The target is the C-terminal part of sporulation initiation factor Spo0A, from Eubacteriales.

Target sequence: MSMRNIYRKIAKEHGITASEVKREMQGAIDYVYNKIDKSESEKIMQESIPRKGGIPTTEEFIKSLAHKIKR

Starting antibody Fv, numbered sequentially along each chain: VH: QVQLVQSGAEVKKPGASVKVSCKAFGYIFLFYYIHWVRQAPGQGLEWVGWILPLSGDYRYAQKFQGRVTMTRDTSISTAYMELSRLRSDDTAVYYCARSFLKFSAIKFDYWGQGTMVTVSS VL: DIQMTQSPSSVSASVGDRVTIACQASQSISSSLNWYQQRPGKAPQLLIYKASTLRSGVPSRFSGSGSGTDFTLTINSLQPEDFATYYCQQYYSYPLTFGGGTKLEIK

Backbone model:
């Protein structure tokens, strides 16, 4: 399922735009990666998510979750 | 299809603790708040608090501060609510419900089936 | 805390009737109000959010209106499945609070 389809599905469920969904999801990821007080298990989980930059994109994050489920 | 499935009914004595589970299916668990809402027999609905599975951050209604703990296990898409030092007026059906990330509208679009907790001596 | 007052507490009506349920907030909540339906022995179900927006799949006979402190849920042409208890809920400020409910019974 493409990221566009994921955003559209959530947007339809909640009566908001796909752009708002994308912004909200990325904002939550950004917050979690930037917060200072993290447990050791949080740190390990965050490091396990493949990404090109310092913080995963929503696509990178969701792809990692889909891969985890298949294992 | 979105579903929240809760653990079974509990009977407890005053002073004990109870831990209710809420397992999520059919959606991206991490990106939805899990709220807990209770309903005493024949009465209305009362918000207990929320947890965000992505971060583990939580907020509790002041009434429950010091007695409630909300946690989650992201590996099994399950949220938990533990209520300690139980008393008879904690007797209620406890529901979990989800809401999307930002609070542009905090609406509970899917609910668990409820867990009856009975506190009696 | 924002108190939500519903009226009436119960109402008897017949299939085909028009029913109006009121919800009043103790202070302005803008349009930050939702409506839920609860059938006996079941969890609540979302009907309306942001005061007037129907959830997808909810019949058009349901409508919501109001802003500020005074809100209304209207059911046009009551159906047998509409006999339930109805709750309003504000999300303007914490703690989230619900109205006391309105029980809609068959006449």
């Amino acid at each position: 399922m493409s990221m566009r389809n994921i955003y559209r599905k959530i947007a339809k469920e909640h009566g908001i735009t796909a752009s708002e969904v994308k912004r909200e999801m990325q904002g939550a990821i950004d917050y979690v990666y930037n917060k200072i007080d993290k447990s050791e298990s949080e740190k390990i989980m965050q490091e396990s998510i493949p990404r090109k930059g310092g913080i995963p994109t929503t696509e990178e994050f969701i792809k990692s979750l889909a891969h985890k489920i298949k294992r | 299809q979105v579903q929240l499935v809760q653990s079974g009914a509990e009977v407890k004595k005053p002073g004990a603790s109870v831990k209710v589970s809420c397992k999520a299916f059919g959606y991206i668990f991490l990106f939805y708040y899990i709220h807990w809402v209770r309903q005493a027999p024949g009465q209305g609905l009362e918000w207990v608090g929320w947890i965000l599975p992505l971060s583990g951050d939580y907020r509790y209604a002041q009434k429950f501060q010091g007695r409630v703990t909300m946690t989650r296990d992201t590996s099994i898409s399950t949220a938990y609510m533990e209520l300690s030092r139980l008393r008879s007026d904690d007797t209620a059906v406890y529901y979990c419900a989800r809401s999307f990330l930002k609070f542009s509208a905090i609406k509970f679009d899917y609910w668990g089936q409820g867990t009856m907790v009975t506190v009696s001596s | 805390d924002i108190q939500m007052t519903q009226s009436p507490s119960s109402v008897s009506a017949s299939v085909g009737d028009r029913v109006t349920i009121a919800c009043q907030a103790s202070q302005s909540i803008s349009s930050s109000l939702n409506w839920y339906q609860q059938r006996p022995g079941k969890a609540p179900q979302l009907l309306i959010y942001k005061a007037s927006t129907l959830r997808s799949g909810v019949p058009s006979r349901f409508s919501g209106s109001g802003s500020g402190t005074d809100f209304t849920l209207t059911i046009n042409s009551l159906q047998p499945e509409d006999f339930a208890t109805y709750y309003c809920q504000q999300y303007y400020s914490y703690p989230l609070t619900f109205g006391g409910g309105t029980k809609l019974e068959i006449k």

Every structure and binding outcome here is an in silico prediction from a model, not a measurement.

The first variant changes D to N at position 109 of the heavy chain, in CDR-H3, and ranks about the same as the start. The aspartate only grazes target H14, whereas the asparagine forms a hydrogen bond with target E13. A neutral amide is a reasonable neighbour for a glutamate, but the new bond brings no evident advantage. The starting sequence remains the working design.

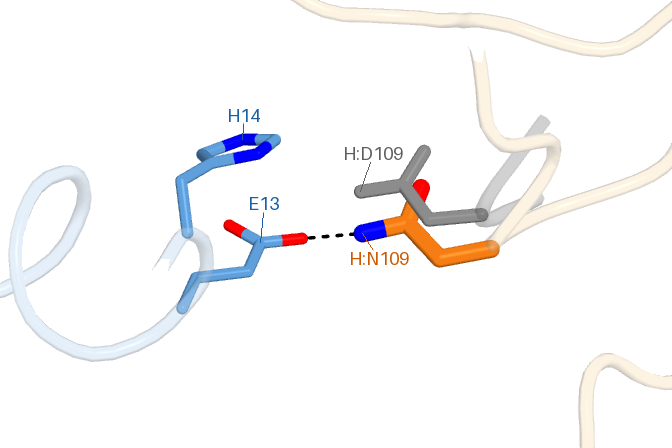
D to N at heavy position 109, with the old side chain in gray, the new one in orange, and target E13 and H14 in blue. Only one of the repeated predictions is pictured each time, with dashes for its possible hydrogen bonds; only those that persist from model to model count as bonds in the text.

Two substitutions come together in CDR-H2, L to T at heavy position 54 and S to F at heavy position 55. The pair is predicted to be very harmful. In the working design, the leucine rests against target A28, V32 and F61, and the serine has a backbone hydrogen bond with target K35. The variant cannot be placed reliably on the target. Threonine may offer too little nonpolar surface, or phenylalanine may crowd its surroundings, but the two effects cannot be separated. Neither substitution is kept.

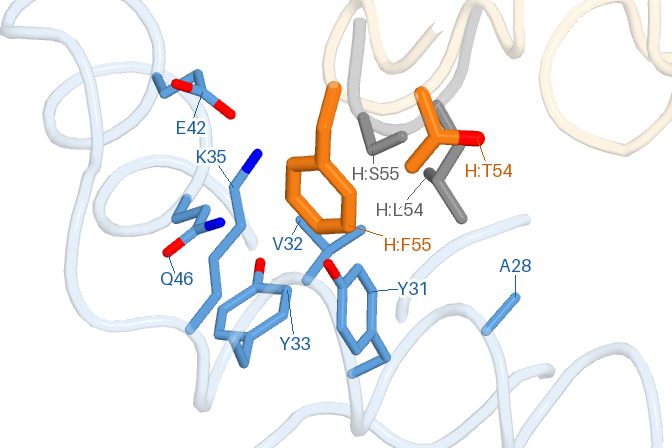
L to T at heavy position 54 and S to F at 55, laid onto the earlier design's pose near target A28, Y31, V32 and K35.

Further along that loop, D to F at heavy position 57 ranks worse than the working design. The aspartate makes a hydrogen bond to target Y31 and a salt bridge with target K35. Phenylalanine lies against the tyrosine but can supply neither polar interaction, and ring packing is apparently a poor exchange for them. The aspartate stays.

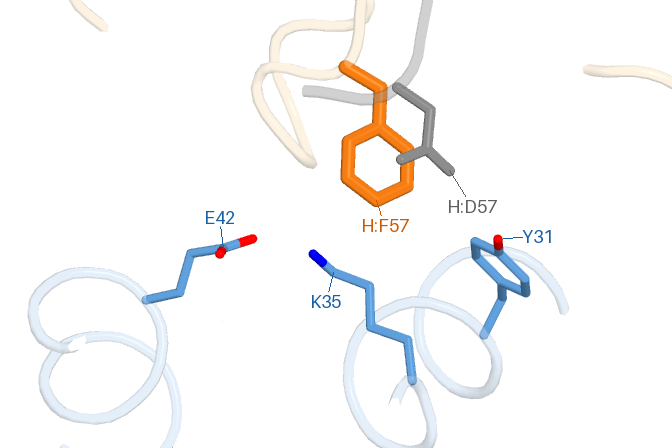
D to F at heavy position 57, with target Y31, K35 and E42.

With R to Y at heavy position 98, at the base of CDR-H3, the antibody is expected to be a weaker binder. The arginine forms a salt bridge with target E13, while the tyrosine finds no lasting partner. Elsewhere, heavy Y110 gains a hydrogen bond to that glutamate and heavy Y27 meets target I6, but heavy I28 leaves target I62. The new contacts do not seem to make up for those lost, and the variant is set aside.

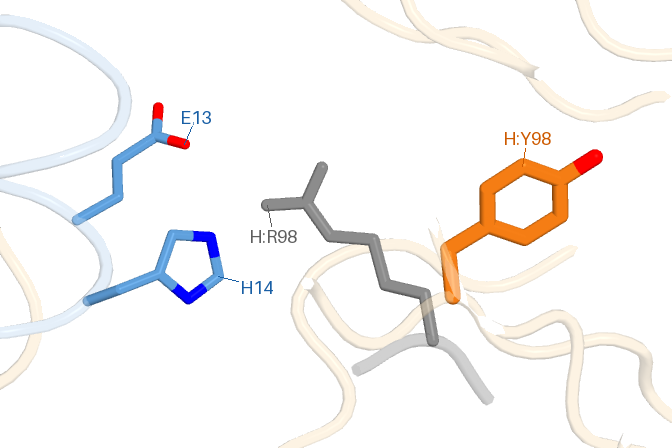
R to Y at heavy position 98, with target E13 and H14.

The next variant combines F to M at heavy position 100 with S to M at heavy position 104, both in CDR-H3, and is predicted to be harmful. The phenylalanine spans target I10, H14, I16, V21 and M25, of which its replacement reaches only I10 and H14. Heavy M104 settles against target I16, which the serine merely brushed. Reduced coverage of this largely nonpolar patch is a plausible cause, although neither substitution is tested alone. Both are dropped.

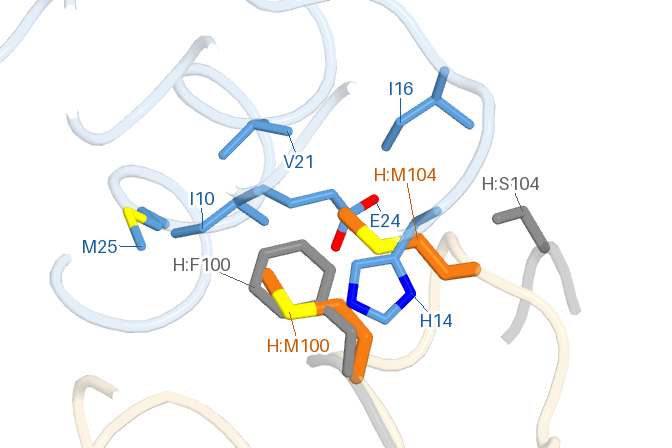
F to M at heavy position 100 and S to M at 104, with target I10, H14, I16, V21 and M25.

Back in CDR-H2, L to W at heavy position 54 ranks far worse. The leucine fits against target A28, V32 and F61, but no dependable arrangement of the complex emerges with tryptophan. Since both side chains are hydrophobic, the likely difficulty is shape: a broad, rigid indole may not fit where a compact branched chain does. Leucine is retained.

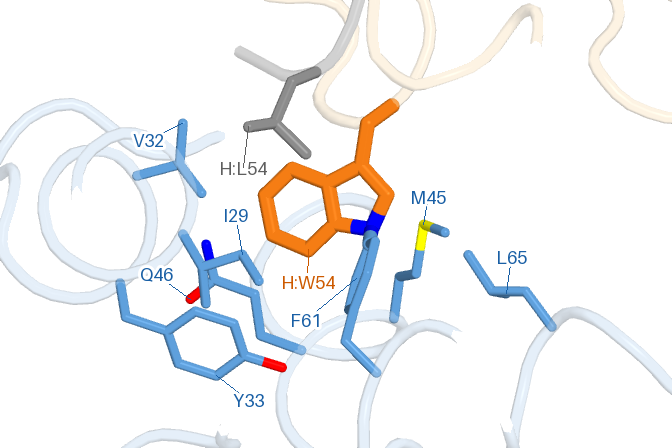
L to W at heavy position 54, with target I29, V32, F61 and L65.

In CDR-H1, Y to R at heavy position 32 is expected to give a much weaker binder. The tyrosine makes only glancing contact with target I10, E13 and H14. Arginine might in principle pair with the glutamate, yet the variant's position on the target is uncertain. Such light contacts do not explain so large a loss, though the ring may help support the neighbouring loops. The working design keeps its tyrosine.

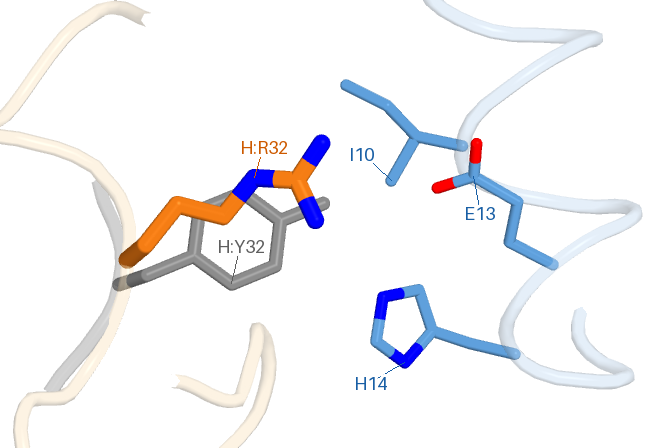
Y to R at heavy position 32, with target I10, E13 and H14.

On the light chain, S to G at position 30 is predicted to be harmless. This CDR-L1 position has no persistent contact with the target as either residue, so losing the hydroxyl and loosening the backbone presumably matter little to the interface. The substitution is not carried forward.

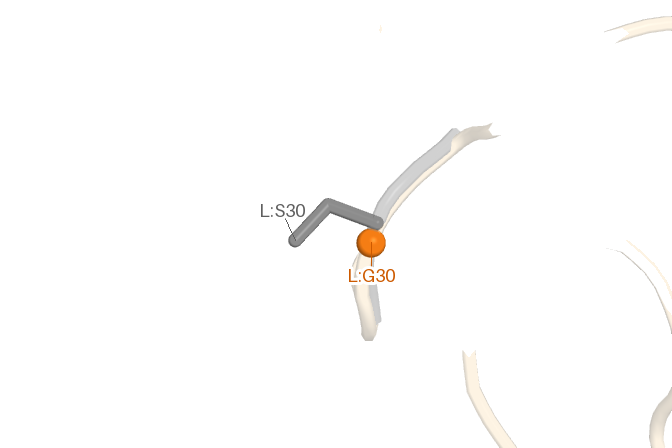
S to G at light position 30, with no target residue close enough to draw.

Changing F to S at heavy position 100 is predicted to be very harmful. A small polar side chain replaces the ring that covers target I10, H14, I16, V21 and M25, and the model no longer settles on a trustworthy complex. Together with the milder loss in the variant carrying methionine here, this suggests that the site needs a broad hydrophobic surface. Phenylalanine remains.

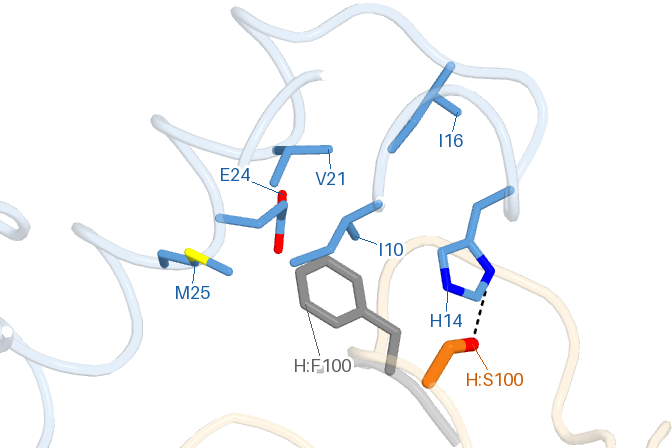
F to S at heavy position 100, with target I10, H14, I16, V21 and M25.

Nearby in CDR-H3, K to F at heavy position 102 ranks far worse and is not adopted. The lysine only skims target E24, whereas the phenylalanine packs against it. Heavy Y32 also gains a hydrogen bond to target E13, while heavy L101 loses contact with target M25. Closer contact need not be better contact: a positive charge probably suits this acidic surface even at a distance, and a nonpolar ring may shield the carboxylate from water without offering it a partner.

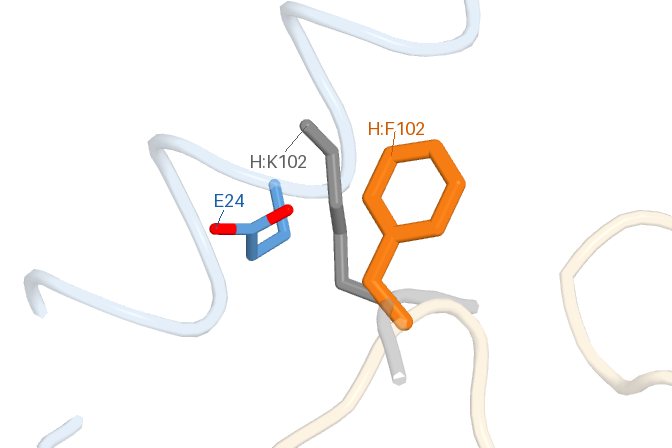
K to F at heavy position 102, with target E24.

K to M at heavy position 107, in the same loop, is predicted to be helpful. The lysine both lies against target H14 and forms a hydrogen bond with it. Methionine keeps the packing without the bond, and light Y49 now meets the histidine too. One reading is that an uncharged chain of similar reach covers the imidazole without the cost of partly burying a charge. This variant becomes the working design.

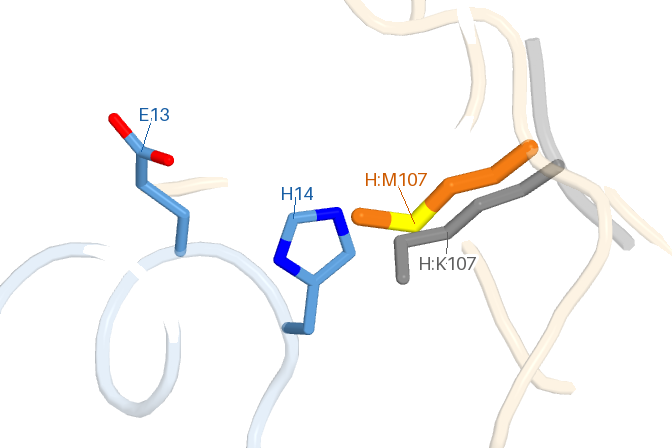
K to M at heavy position 107, with target E13 and H14.

On that background, F to L at heavy position 31 is expected to make a much weaker binder. This CDR-H1 phenylalanine bridges target M25 and I29 on one helix and F61 and I62 on another. With leucine, no binding geometry is predicted with confidence. Hydrophobic character alone seems insufficient, and the reach and flat face of the ring may be needed to span the helices. The substitution is discarded.

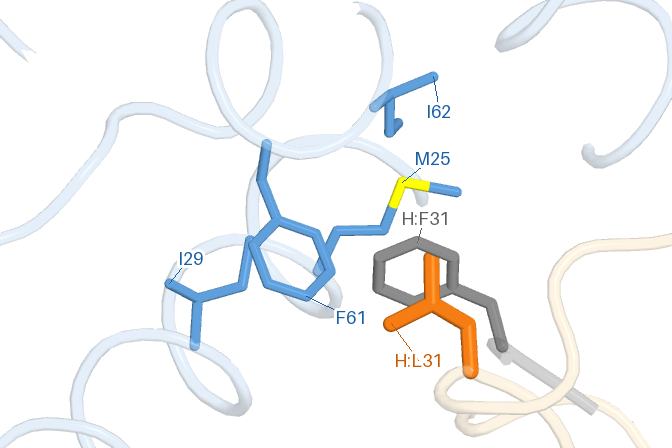
F to L at heavy position 31, with target M25, I29, F61 and I62.

A variant with A to L at heavy position 105, in CDR-H3, ranks better than the working design. Alanine has no stable contact with the target, but leucine reaches target H14. Other contacts along the loop shift as well. Heavy K102 gains packing against target I16 and a salt bridge with E20, and heavy F100 meets target E24, while heavy L101 and F103 lose their contacts with target M25 and E24, respectively. The benefit may come from fuller coverage of the histidine, the new charge pair, or both. Heavy L105 joins M107 in the working design.

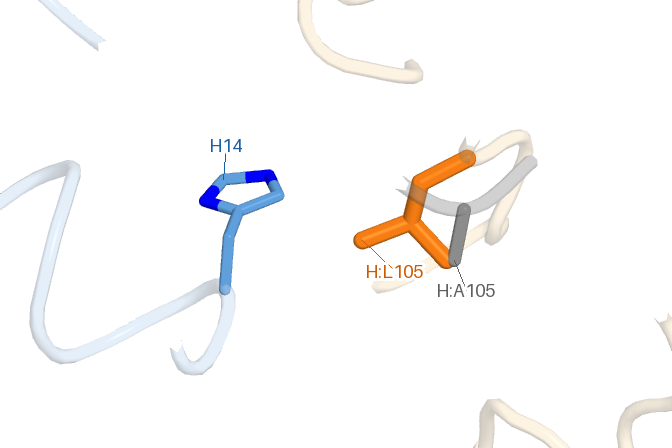
A to L at heavy position 105, with target H14.

Pairing L to Q at heavy position 105 with D to Y at heavy position 109 leaves the ranking essentially unchanged. Glutamine trades packing against target H14 for a hydrogen bond to its backbone. Tyrosine removes a negative charge from beside target E13 but scarcely contacts it. Heavy Y32, F100 and L101 gain packing with target H14, I16 and M25, respectively, while heavy F100 leaves target E24 and light Y49 lets go of target H14 and G15. Gains and losses may cancel, and the pair is not carried forward.

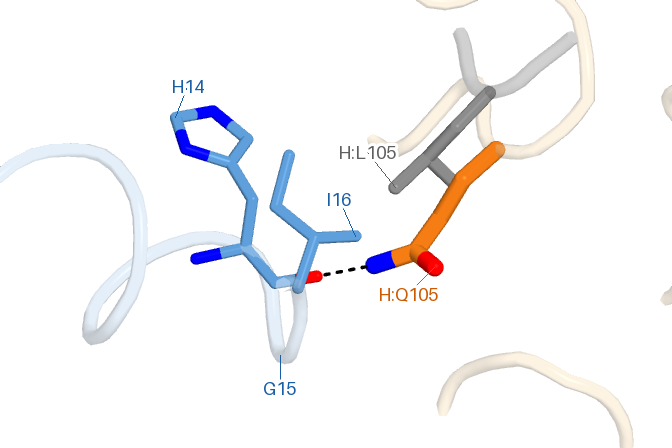
L to Q at heavy position 105, with target H14, G15 and I16.

R to I at heavy position 98 is predicted to be harmful. The salt bridge with target E13 disappears, and isoleucine makes no consistent contact in its place. Heavy D109 gains a hydrogen bond to target H14, while light K50 loses one to the backbone of target G15. An aromatic and an aliphatic replacement have now both ranked worse, which points to the charge pair as the useful feature. Arginine is kept.

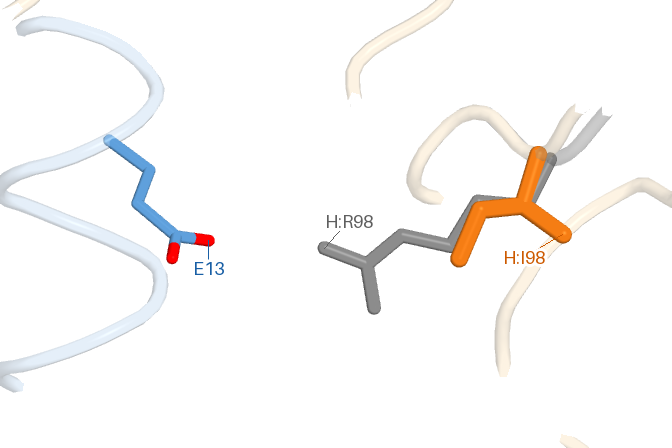
R to I at heavy position 98, with target E13.

In the light chain framework, Y to N at position 49 is predicted to be harmless. The tyrosine leans on target H14 and forms a hydrogen bond with the backbone of G15. Asparagine maintains neither interaction, and light K50 also loses its bond to that glycine. These light chain contacts therefore appear dispensable, at least with heavy L105 and M107 present. The working design is unchanged.

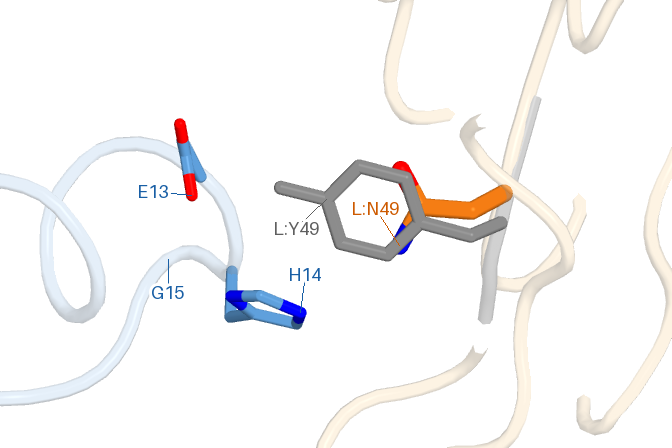
Y to N at light position 49, with target E13, H14 and G15.

I to L at heavy position 28, in CDR-H1, comes together with L to V at heavy position 101, in CDR-H3. This variant is expected to be a stronger binder. Heavy L28 sits against target I62 as the isoleucine did, and heavy V101 retains the contact with target E24. The unchanged partners do not explain the gain, and neither substitution can be credited alone. Both enter the working design.

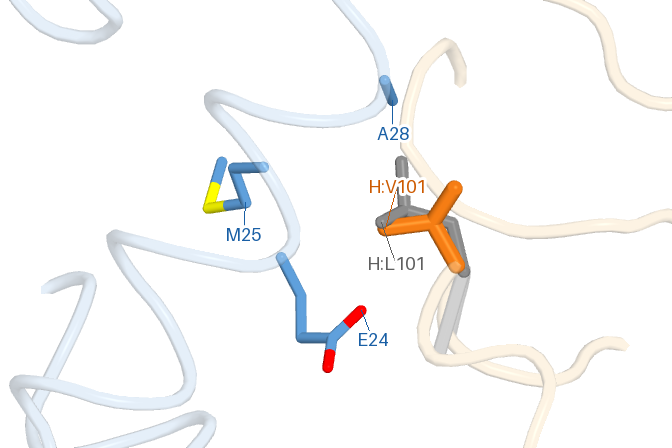
L to V at heavy position 101, with target E24, M25 and A28.

That variant is the best of the series and ranks far better than the start, with a confidently predicted interface. Its substitutions all lie in the heavy chain: I to L at position 28, L to V at position 101, A to L at position 105 and K to M at position 107.

Final design: VH: QVQLVQSGAEVKKPGASVKVSCKAFGYLFLFYYIHWVRQAPGQGLEWVGWILPLSGDYRYAQKFQGRVTMTRDTSISTAYMELSRLRSDDTAVYYCARSFVKFSLIMFDYWGQGTMVTVSS VL: DIQMTQSPSSVSASVGDRVTIACQASQSISSSLNWYQQRPGKAPQLLIYKASTLRSGVPSRFSGSGSGTDFTLTINSLQPEDFATYYCQQYYSYPLTFGGGTKLEIK

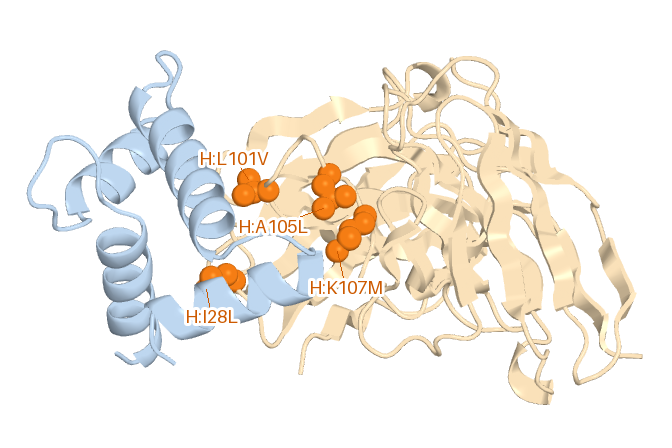
The whole final complex, with the target in pale blue, the binder in pale orange and the side chains that differ from the start as orange spheres.

Against this target, the predictions favor a heavy chain that presents closely fitted hydrophobic side chains to the helices. Heavy F31 covers target M25, I29, F61 and I62, heavy F100 spans the patch formed by target I10, H14, V21 and M25, and heavy L54 fits beside target A28, V32 and F61. Around target H14, they favor uncharged side chains with enough reach, namely methionine at heavy 107 and leucine at heavy 105, where glutamine is also tolerated when paired with tyrosine at heavy 109. Heavy L28 and V101 are favored as a pair.

Beside these nonpolar contacts, the predictions favor complementary polar groups: heavy R98 for target E13, heavy K102 for target E20 and E24, and heavy D57 for target Y31, although its initial salt bridge with target K35 is absent from the final model. Heavy position 109 and light positions 30 and 49 tolerate the substitutions tried. The changes to avoid are shrinking heavy F31 or F100, enlarging heavy L54 to tryptophan, replacing heavy Y32 with arginine, and exchanging the charges at heavy 57, 98 or 102 for hydrophobic bulk.